# Reshaping a nanobody against prephenate dehydrogenase

The target is bacterial prephenate dehydrogenase, possibly a single domain: MSIAILGGTGPQGRGLALRFARAGIPVVIGSRDGTRAQSVADELNAQLGGDALIGGKALRDAVVAADEMAILAVPYSAHDATLEAIRDCCPARS

The starting nanobody is: QVQLVESGGGLVQPGGSLRLSCAASGSSFRISDHGWYRQAPGKQRELVAHITSDGSTNYADSVKGRFTISRDNAKNTVYLQMNSLKPEDTAVYYCNEMTLIARLPEVGLAIFRISWGQGTQVTVSS

Here is the predicted structure of the unmutated complex.
């Protein structure tokens, strides 16, 4: 069982990730910036004593990693845009 | 509880066609979004095609014009019609279902159930 937290680099997403990880549930944090998502995941794993229960990926990759649940943890005004980003099969924004 | 079963994969020559089916049971099919993903050996699983509950579609650039996703609400089934197949289309193809189950606007959360099929192999080889 694993959970994706979309927009998980913000305060609410970080808190959710820690709570799930402390309960033994693997979590993947999703962000438009996958490198930042991984850095946040590393920080949170260090707070957990080094168990690597929290991953960080770009939004679409976080959805792929989830096997039961995804949680949007972004402001309500960003829900539609975040959903569109995970539905975009060609995310090249240049 | 939700079960997704893919079928229709197989071995086909380049230029050939296959139609994949994804039959859903125990789900809220009519209100859910569905996607077809693929995973080639040594690669990450990637989105190939997506269809929303209201019928809007989106495709990876590598398959546009060749693949068509569709849904049949009466049969609770999602299809992927794959034409003009190429060796690089060789992969295990997975379907998924994503269903909104709760919005919690006061805390800025929306919760979705995600379900995956077990996958069906597509091999394109001469």
């Amino acid at each position: 069982m694993s959970i994706a937290i979309l927009g998980g680099t913000g305060p609410q997403g970080r808190g959710l990730a820690l709570r799930f990880a402390r309960a033994g549930i693997p979590v993947v944090i999703g962000s438009r910036d996958g490198t930042r998502a991984q850095s946040v995941a590393d920080e949170l794993n260090a707070q957990l004593g080094g168990d690597a229960l929290i991953g960080g990926k770009a939004l679409r990759d976080a959805v792929v990693a989830a096997d039961e649940m995804a949680i949007l943890a972004v402001p309500y005004s960003a829900h539609d845009a975040t959903l569109e980003a995970i539905r975009d099969c060609c995310p090249a924004r240049s | 509880q939700v079960q997704l079963v893919e079928s229709g994969g197989g071995l086909v020559q380049p230029g050939g066609s296959l139609r994949l089916s994804c039959a859903a049971s125990g789900s809220s099919f009519r209100i859910s979004d569905h996607g077809w993903y693929r995973q080639a050996p040594g690669k990450q699983r990637e989105l190939v095609a997506h269809i929303t509950s209201d019928g809007s579609t989106n495709y990876a650039d590598s398959v546009k014009g060749r693949f068509t996703i569709s849904r049949d609400n009466a049969k609770n089934t999602v299809y992927l019609q794959m034409n003009s197949l190429k060796p690089e289309d060789t992969a295990v193809y997975y379907c998924n279902e994503m269903t909104l189950i709760a919005r919690l606007p006061e805390v800025g959360l929306a919760i979705f159930r995600i379900s995956w099929g077990q996958g069906t192999q597509v091999t394109v080889s001469s």

Residues are numbered sequentially along each chain, without an antibody numbering scheme. Every structure and binding outcome here is computed, and none is measured.

The nanobody's CDR3 loop pairs backbone to backbone with target Glu68, Ala70 and Leu72, along a strand. Binder Asp33 in CDR1 forms a salt bridge with Arg87 on a target helix, and His50 in CDR2 lies against the same arginine. Framework residues cover target Val64, Cys89 and Cys90. Each mutant is built from and compared with the working design, the best so far.

## Val107 to Ile, Arg113 to Glu

With isoleucine in place of Val107 and glutamate in place of Arg113, the predicted grip is far looser. In the working design, this CDR3 valine hydrogen-bonds through its backbone to target Gln12, and the arginine grazes target Glu68. Charge repulsion there is conceivable, but the mutant has no reliable pose to inspect.

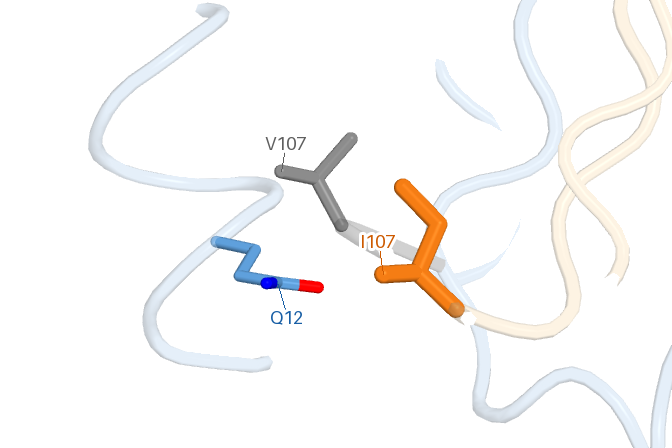
Isoleucine in place of Val107, overlaid on the earlier pose near target Gln12, with the old side chain gray, the new one orange and target residues blue. Throughout, dashed lines are the polar contacts of just the one model drawn; some don't hold up in repeat predictions, and the text doesn't count them.

## Pro105 to Asn, Arg113 to Lys, Ile114 to Thr

Asparagine in place of Pro105, lysine in place of Arg113 and threonine in place of Ile114 earn a strongly detrimental computed verdict. The proline rests on target Tyr76, and the isoleucine on target Met69 and Ala70. Polar replacements may suit these surfaces poorly, though no dependable pose emerges to show it.

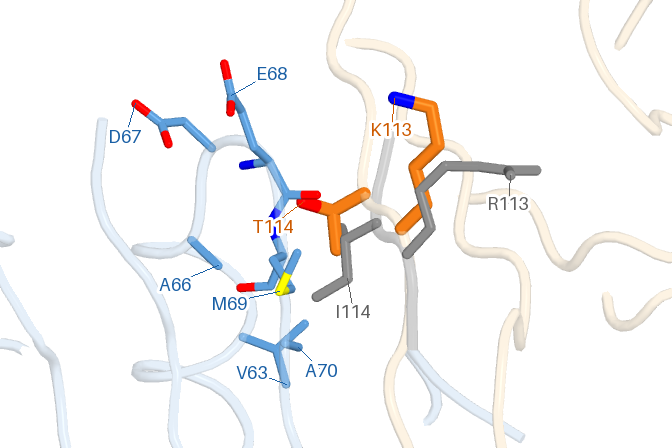
Thr114 and Lys113 beside target Val63 and Ala66 through Ala70.

## Gly108 to Asn

With asparagine in place of Gly108, the binder is predicted to hold the target more firmly. The glycine, in CDR3, only brushes the target. Asparagine lies against target Pro75 and hydrogen-bonds to the backbone of target Tyr76, suggesting that its amide suits this spot. The mutant becomes the working design.

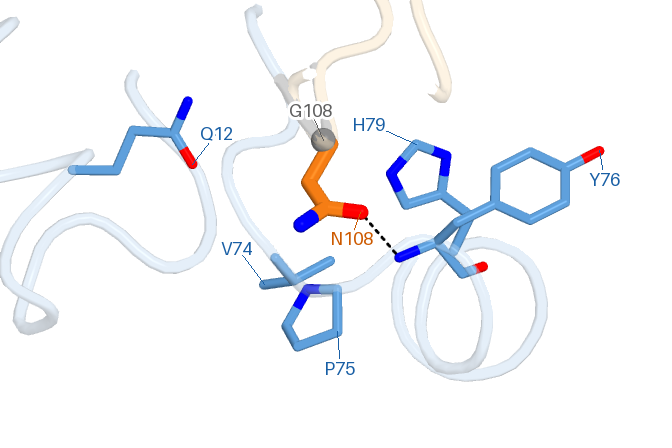
Asn108 near target Gln12, Pro75, Tyr76 and His79.

## His50 to Gln

Glutamine in place of His50 is expected to make binding much weaker. Both side chains touch target Arg87, but binder Leu47, Asn58 and Asp61 lose contacts with target Arg60, Cys89 and Cys90, respectively. The flat histidine ring may help seat this whole face. His50 stays.

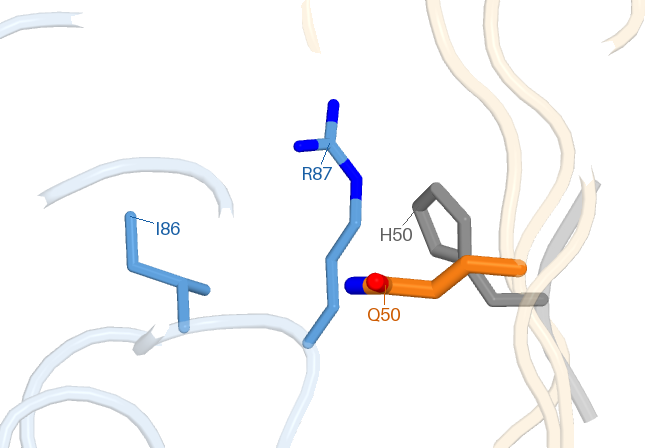
Gln50 beside target Ile86 and Arg87.

## Asp33 to Tyr

Tyrosine in place of Asp33 makes modelled binding drop sharply, leaving no trustworthy pose. A bulky, neutral ring cannot reproduce the salt bridge to target Arg87, so that charge pair is probably an anchor.

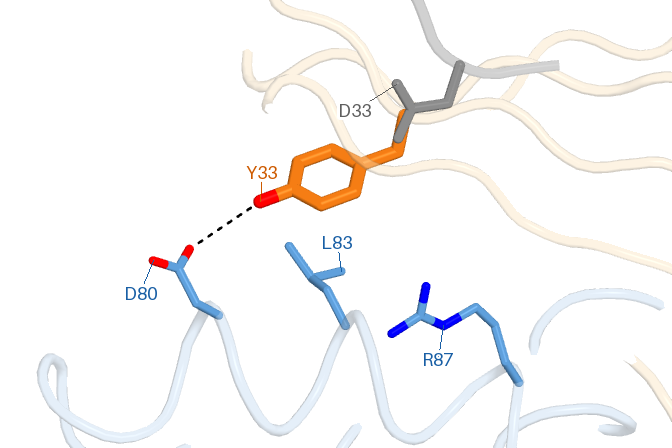
Tyr33 with target Asp80, Leu83 and Arg87.

## Leu104 to Ile, Val107 to Leu, Ile114 to Val

With isoleucine in place of Leu104, leucine in place of Val107 and valine in place of Ile114, the predicted grip is about as tight as before. Position 104 still lacks a steady partner, while 107 and 114 keep their backbone bonds. Val114 also touches target Ala66, but binder Asn58 leaves target Cys89. The working design stands.

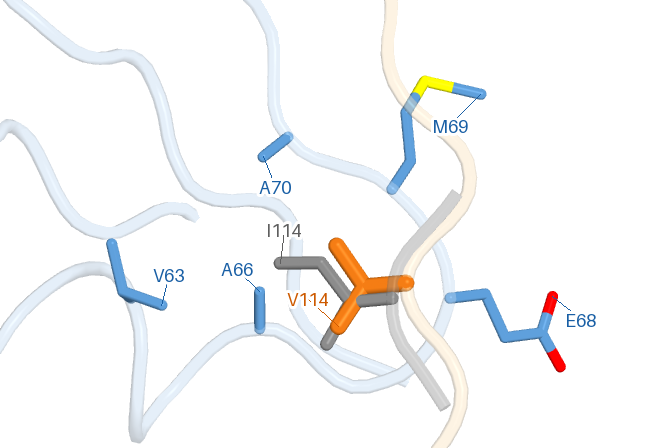
Val114 among target Val63, Ala66, Met69 and Ala70.

## Tyr59 to Met, Phe112 to Pro

Methionine in place of Tyr59 and proline in place of Phe112 are computed to be severely detrimental, with no credible pose. Tyr59 in CDR2 only skims the target, whereas Phe112 covers target Leu72 and Leu83 and pairs with the backbone of target Ala70. Proline lacks a backbone NH for strand pairing, making it the likelier cause.

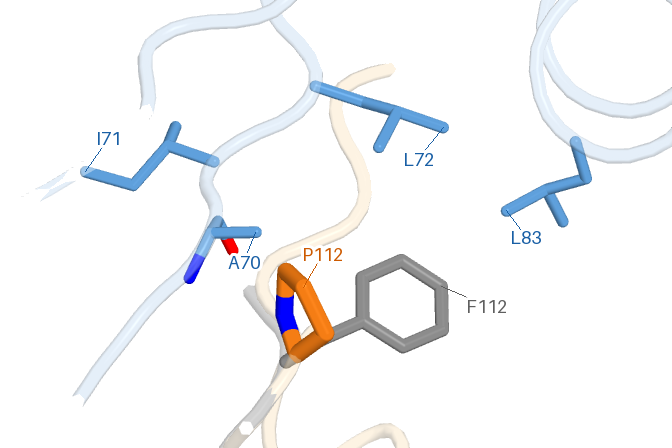
Pro112 overlaid on the earlier pose, near target Ala70, Ile71, Leu72 and Leu83.

## His50 to Gln, Asn58 to Asp, Pro105 to Ile

Given glutamine in place of His50, aspartate in place of Asn58 and isoleucine in place of Pro105, the modelled binder holds far less firmly. Ile105 still meets target Tyr76, and Gln50 adds a bond to the backbone of target Arg87, but Asp58 brings negative charge near target Asp88. Since Gln50 alone is already costly, any penalty from that repulsion is uncertain.

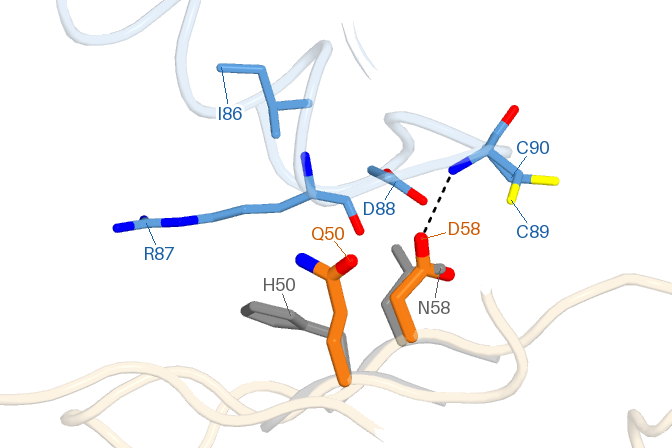
Asp58 and Gln50 along target Ile86 through Cys90.

## Thr52 to Ser, Asn108 to Gly, Ile114 to Glu

Serine in place of Thr52, glycine in place of Asn108 and glutamate in place of Ile114 are expected to weaken binding greatly. Ser52 in CDR2 loses target Arg87, and Gly108 gives up the asparagine's contacts. Glu114 trades strand pairing for a salt bridge with target Arg60. The pose shifts and binder Asp33 loses its bridge, so the new charge pair apparently cannot compensate.

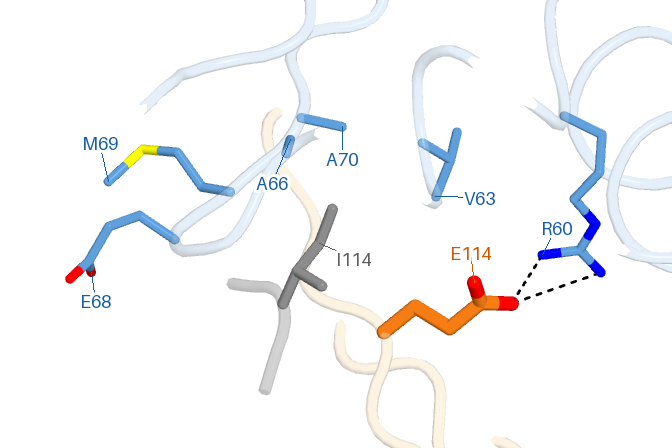
Glu114 with target Arg60, Val63 and Glu68 through Ala70.

## Ala110 to Thr, Phe112 to Leu

With threonine in place of Ala110 and leucine in place of Phe112, predicted binding rises. Both preserve the strand pairing. Threonine adds a hydrogen bond to target His79, which alanine's methyl group cannot offer, while leucine keeps target Leu72 and Leu83 covered and adds packing against target Ala70. Either could contribute, and both enter the working design.

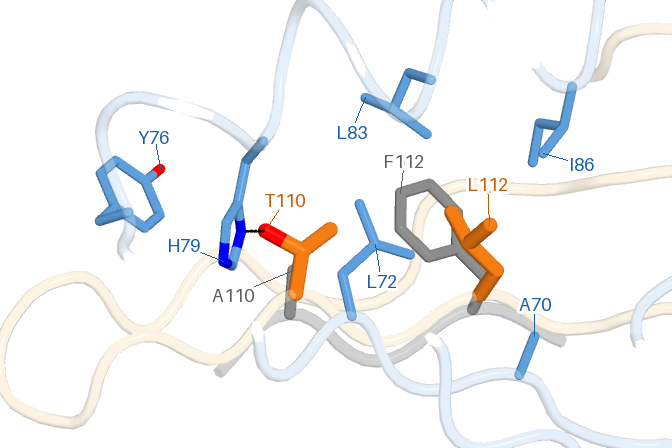
Leu112 and Thr110 near target Ala70, Leu72, His79 and Leu83.

## Ser56 to Arg, Leu100 to Ile, Ile114 to Val

Arginine in place of Ser56, isoleucine in place of Leu100 and valine in place of Ile114 tighten the predicted grip. Where serine has no steady partner, Arg56 reaches from CDR2 to form a salt bridge with target Glu84, despite nearby target Arg87. Ile100 grazes target Leu83, and Val114 packs against target Ala66 and Met69. The bridge is a plausible but unisolated cause, and all three are carried forward.

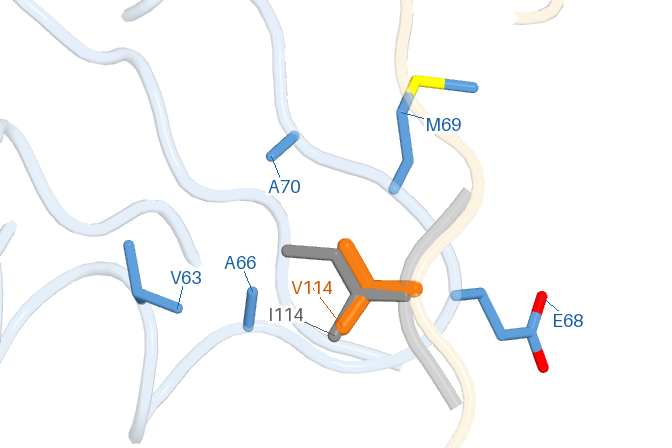
Val114 beside target Val63, Ala66, Glu68, Met69 and Ala70.

## Ile100 to Arg, Leu104 to Arg

For arginine in place of both Ile100 and Leu104, the computed verdict is heavily detrimental. Arg100 exchanges a light touch on target Leu83 for proximity to target Arg87, which probably repels it. Arg104 loses the leucine's faint contact with target Tyr76. Neither is kept.

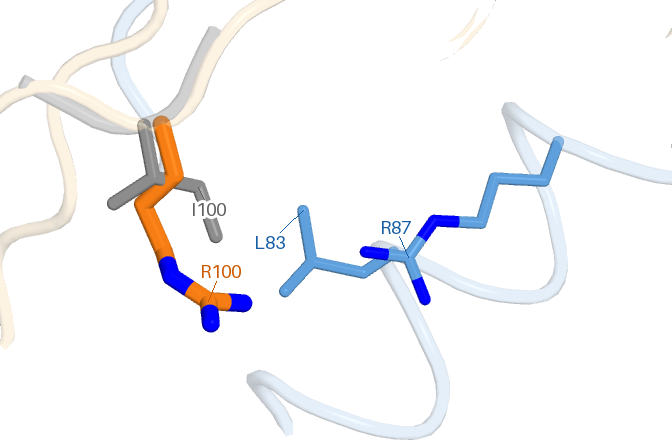
Arg100 near target Leu83 and Arg87.

## Tyr59 to Thr

With threonine in place of Tyr59, the binder is predicted to hold about as firmly. Either residue only skims target Cys89 and Cys90, so the ring seems dispensable. The working design retains Tyr59.

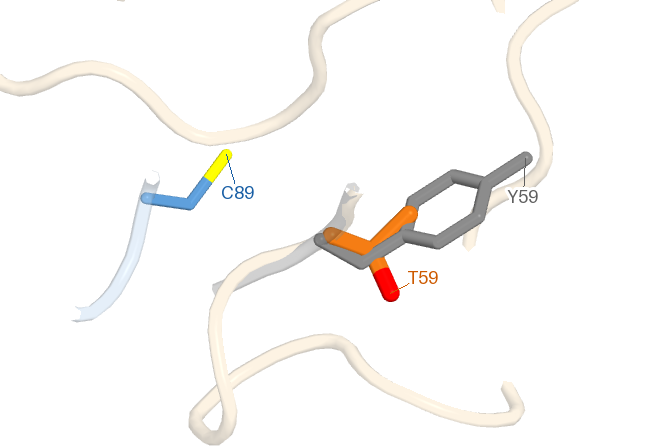
Thr59 beside target Cys89.

## Ile100 to Asp

Aspartate in place of Ile100 is expected to weaken binding. It loses the slight contact with target Leu83, and binder Asn108 no longer packs against target Tyr76. Taken with the arginine mutant, this suggests that position 100 prefers a nonpolar side chain to either charge.

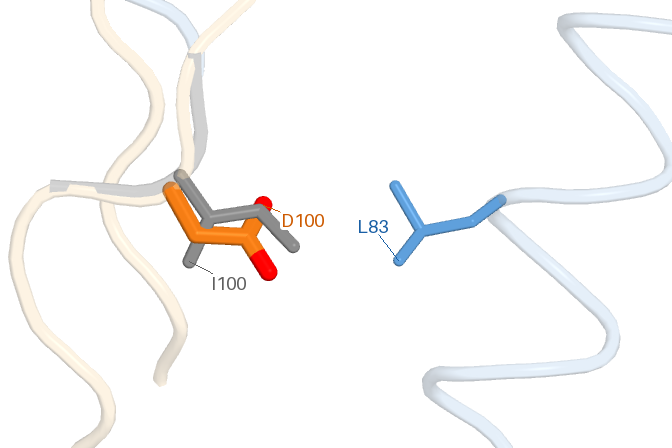
Asp100 near target Leu83.

## Leu104 to Asn, Pro105 to Lys, Asn108 to Leu

With asparagine in place of Leu104, lysine in place of Pro105 and leucine in place of Asn108, modelled binding falls steeply. Positions 104 and 105 lose touch with target Tyr76. Leu108 still meets that ring, but the asparagine's hydrogen bonds are gone, as is the bond from binder Arg103 to the tyrosine. These losses probably act together.

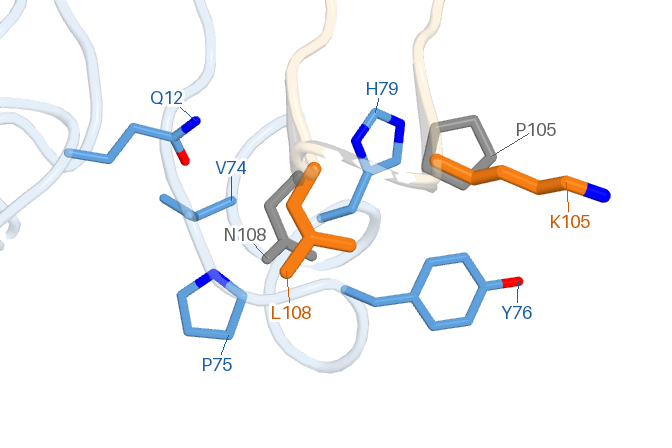
Leu108 and Lys105 near target Pro75, Tyr76 and His79.

## Leu104 to Met, Val114 to Tyr

Methionine in place of Leu104 and tyrosine in place of Val114 loosen the predicted grip. Met104 grazes target Tyr76 just as leucine does. Tyr114 keeps its backbone bond but exchanges target Met69 for Val63 and Ala70, while binder Met98 loses target Ile86. The ring may be too bulky here.

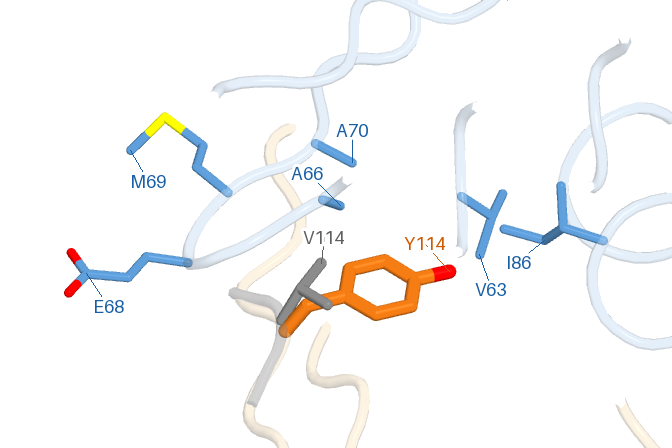
Tyr114 among target Val63, Ala66, Met69, Ala70 and Ile86.

## Thr52 to Ile, Arg113 to Thr

Isoleucine in place of Thr52 and threonine in place of Arg113 are computed to be inconsequential. Ile52 packs more fully against target Arg87, and Thr113 remains marginal to target Glu68. Gains around that arginine may be offset as binder Arg103 loses target Tyr76 and binder Leu112 loses target Leu83. The working design is unchanged.

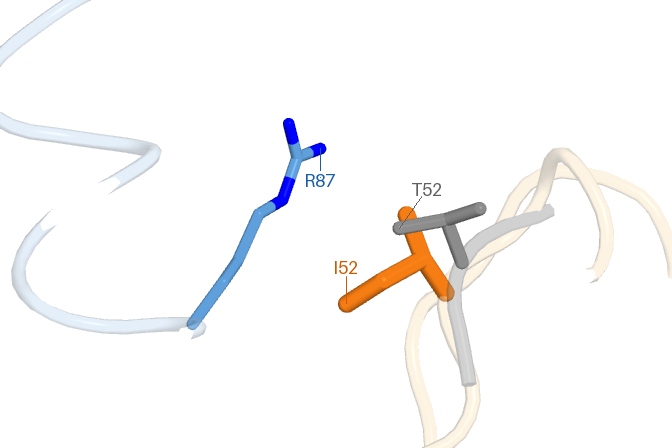
Ile52 beside target Arg87.

## Val107 to Leu, Thr110 to Leu, Leu112 to Phe

With leucine in place of both Val107 and Thr110, and phenylalanine in place of Leu112, the binder is predicted to hold less firmly. The backbone bonds survive, but Leu110 has no hydroxyl for target His79, and binder Arg103 loses its links to target Tyr76 and Asp80. These polar losses could explain the decline, and the mutant is set aside.

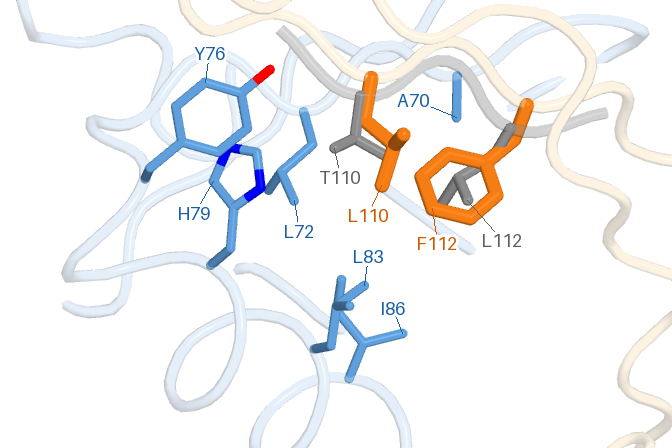
Phe112 and Leu110 near target Ala70, Leu72, His79 and Leu83.

## What the target wants from a binder

The best design carries Arg56, Ile100, Asn108, Thr110, Leu112 and Val114. It has a confidently modelled interface and is predicted to bind far better than the starting nanobody.

Its sequence is: QVQLVESGGGLVQPGGSLRLSCAASGSSFRISDHGWYRQAPGKQRELVAHITSDGRTNYADSVKGRFTISRDNAKNTVYLQMNSLKPEDTAVYYCNEMTIIARLPEVNLTILRVSWGQGTQVTVSS

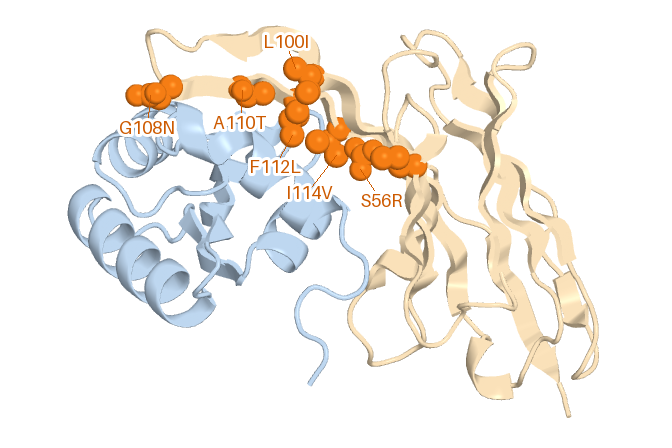
The final complex, with the target pale blue, the binder pale orange and side chains that differ from the start as orange spheres.

The predictions favor a CDR3 that pairs with the target backbone at Glu68, Ala70 and Leu72, with modest aliphatic side chains at binder positions 112 and 114. Near target Tyr76 and His79, they favor the compact hydrogen-bonding residues Asn108 and Thr110, alongside Pro105 and Arg103, which reaches target Asp80. On the target's helix, they favor binder Asp33 and His50 against Arg87, and probably Arg56 opposite Glu84.

They disfavor tyrosine at 33, glutamine at 50 and charge at 100. Less certainly, because these replacements come with others, they argue against proline at 112 and polar or bulky side chains at 114.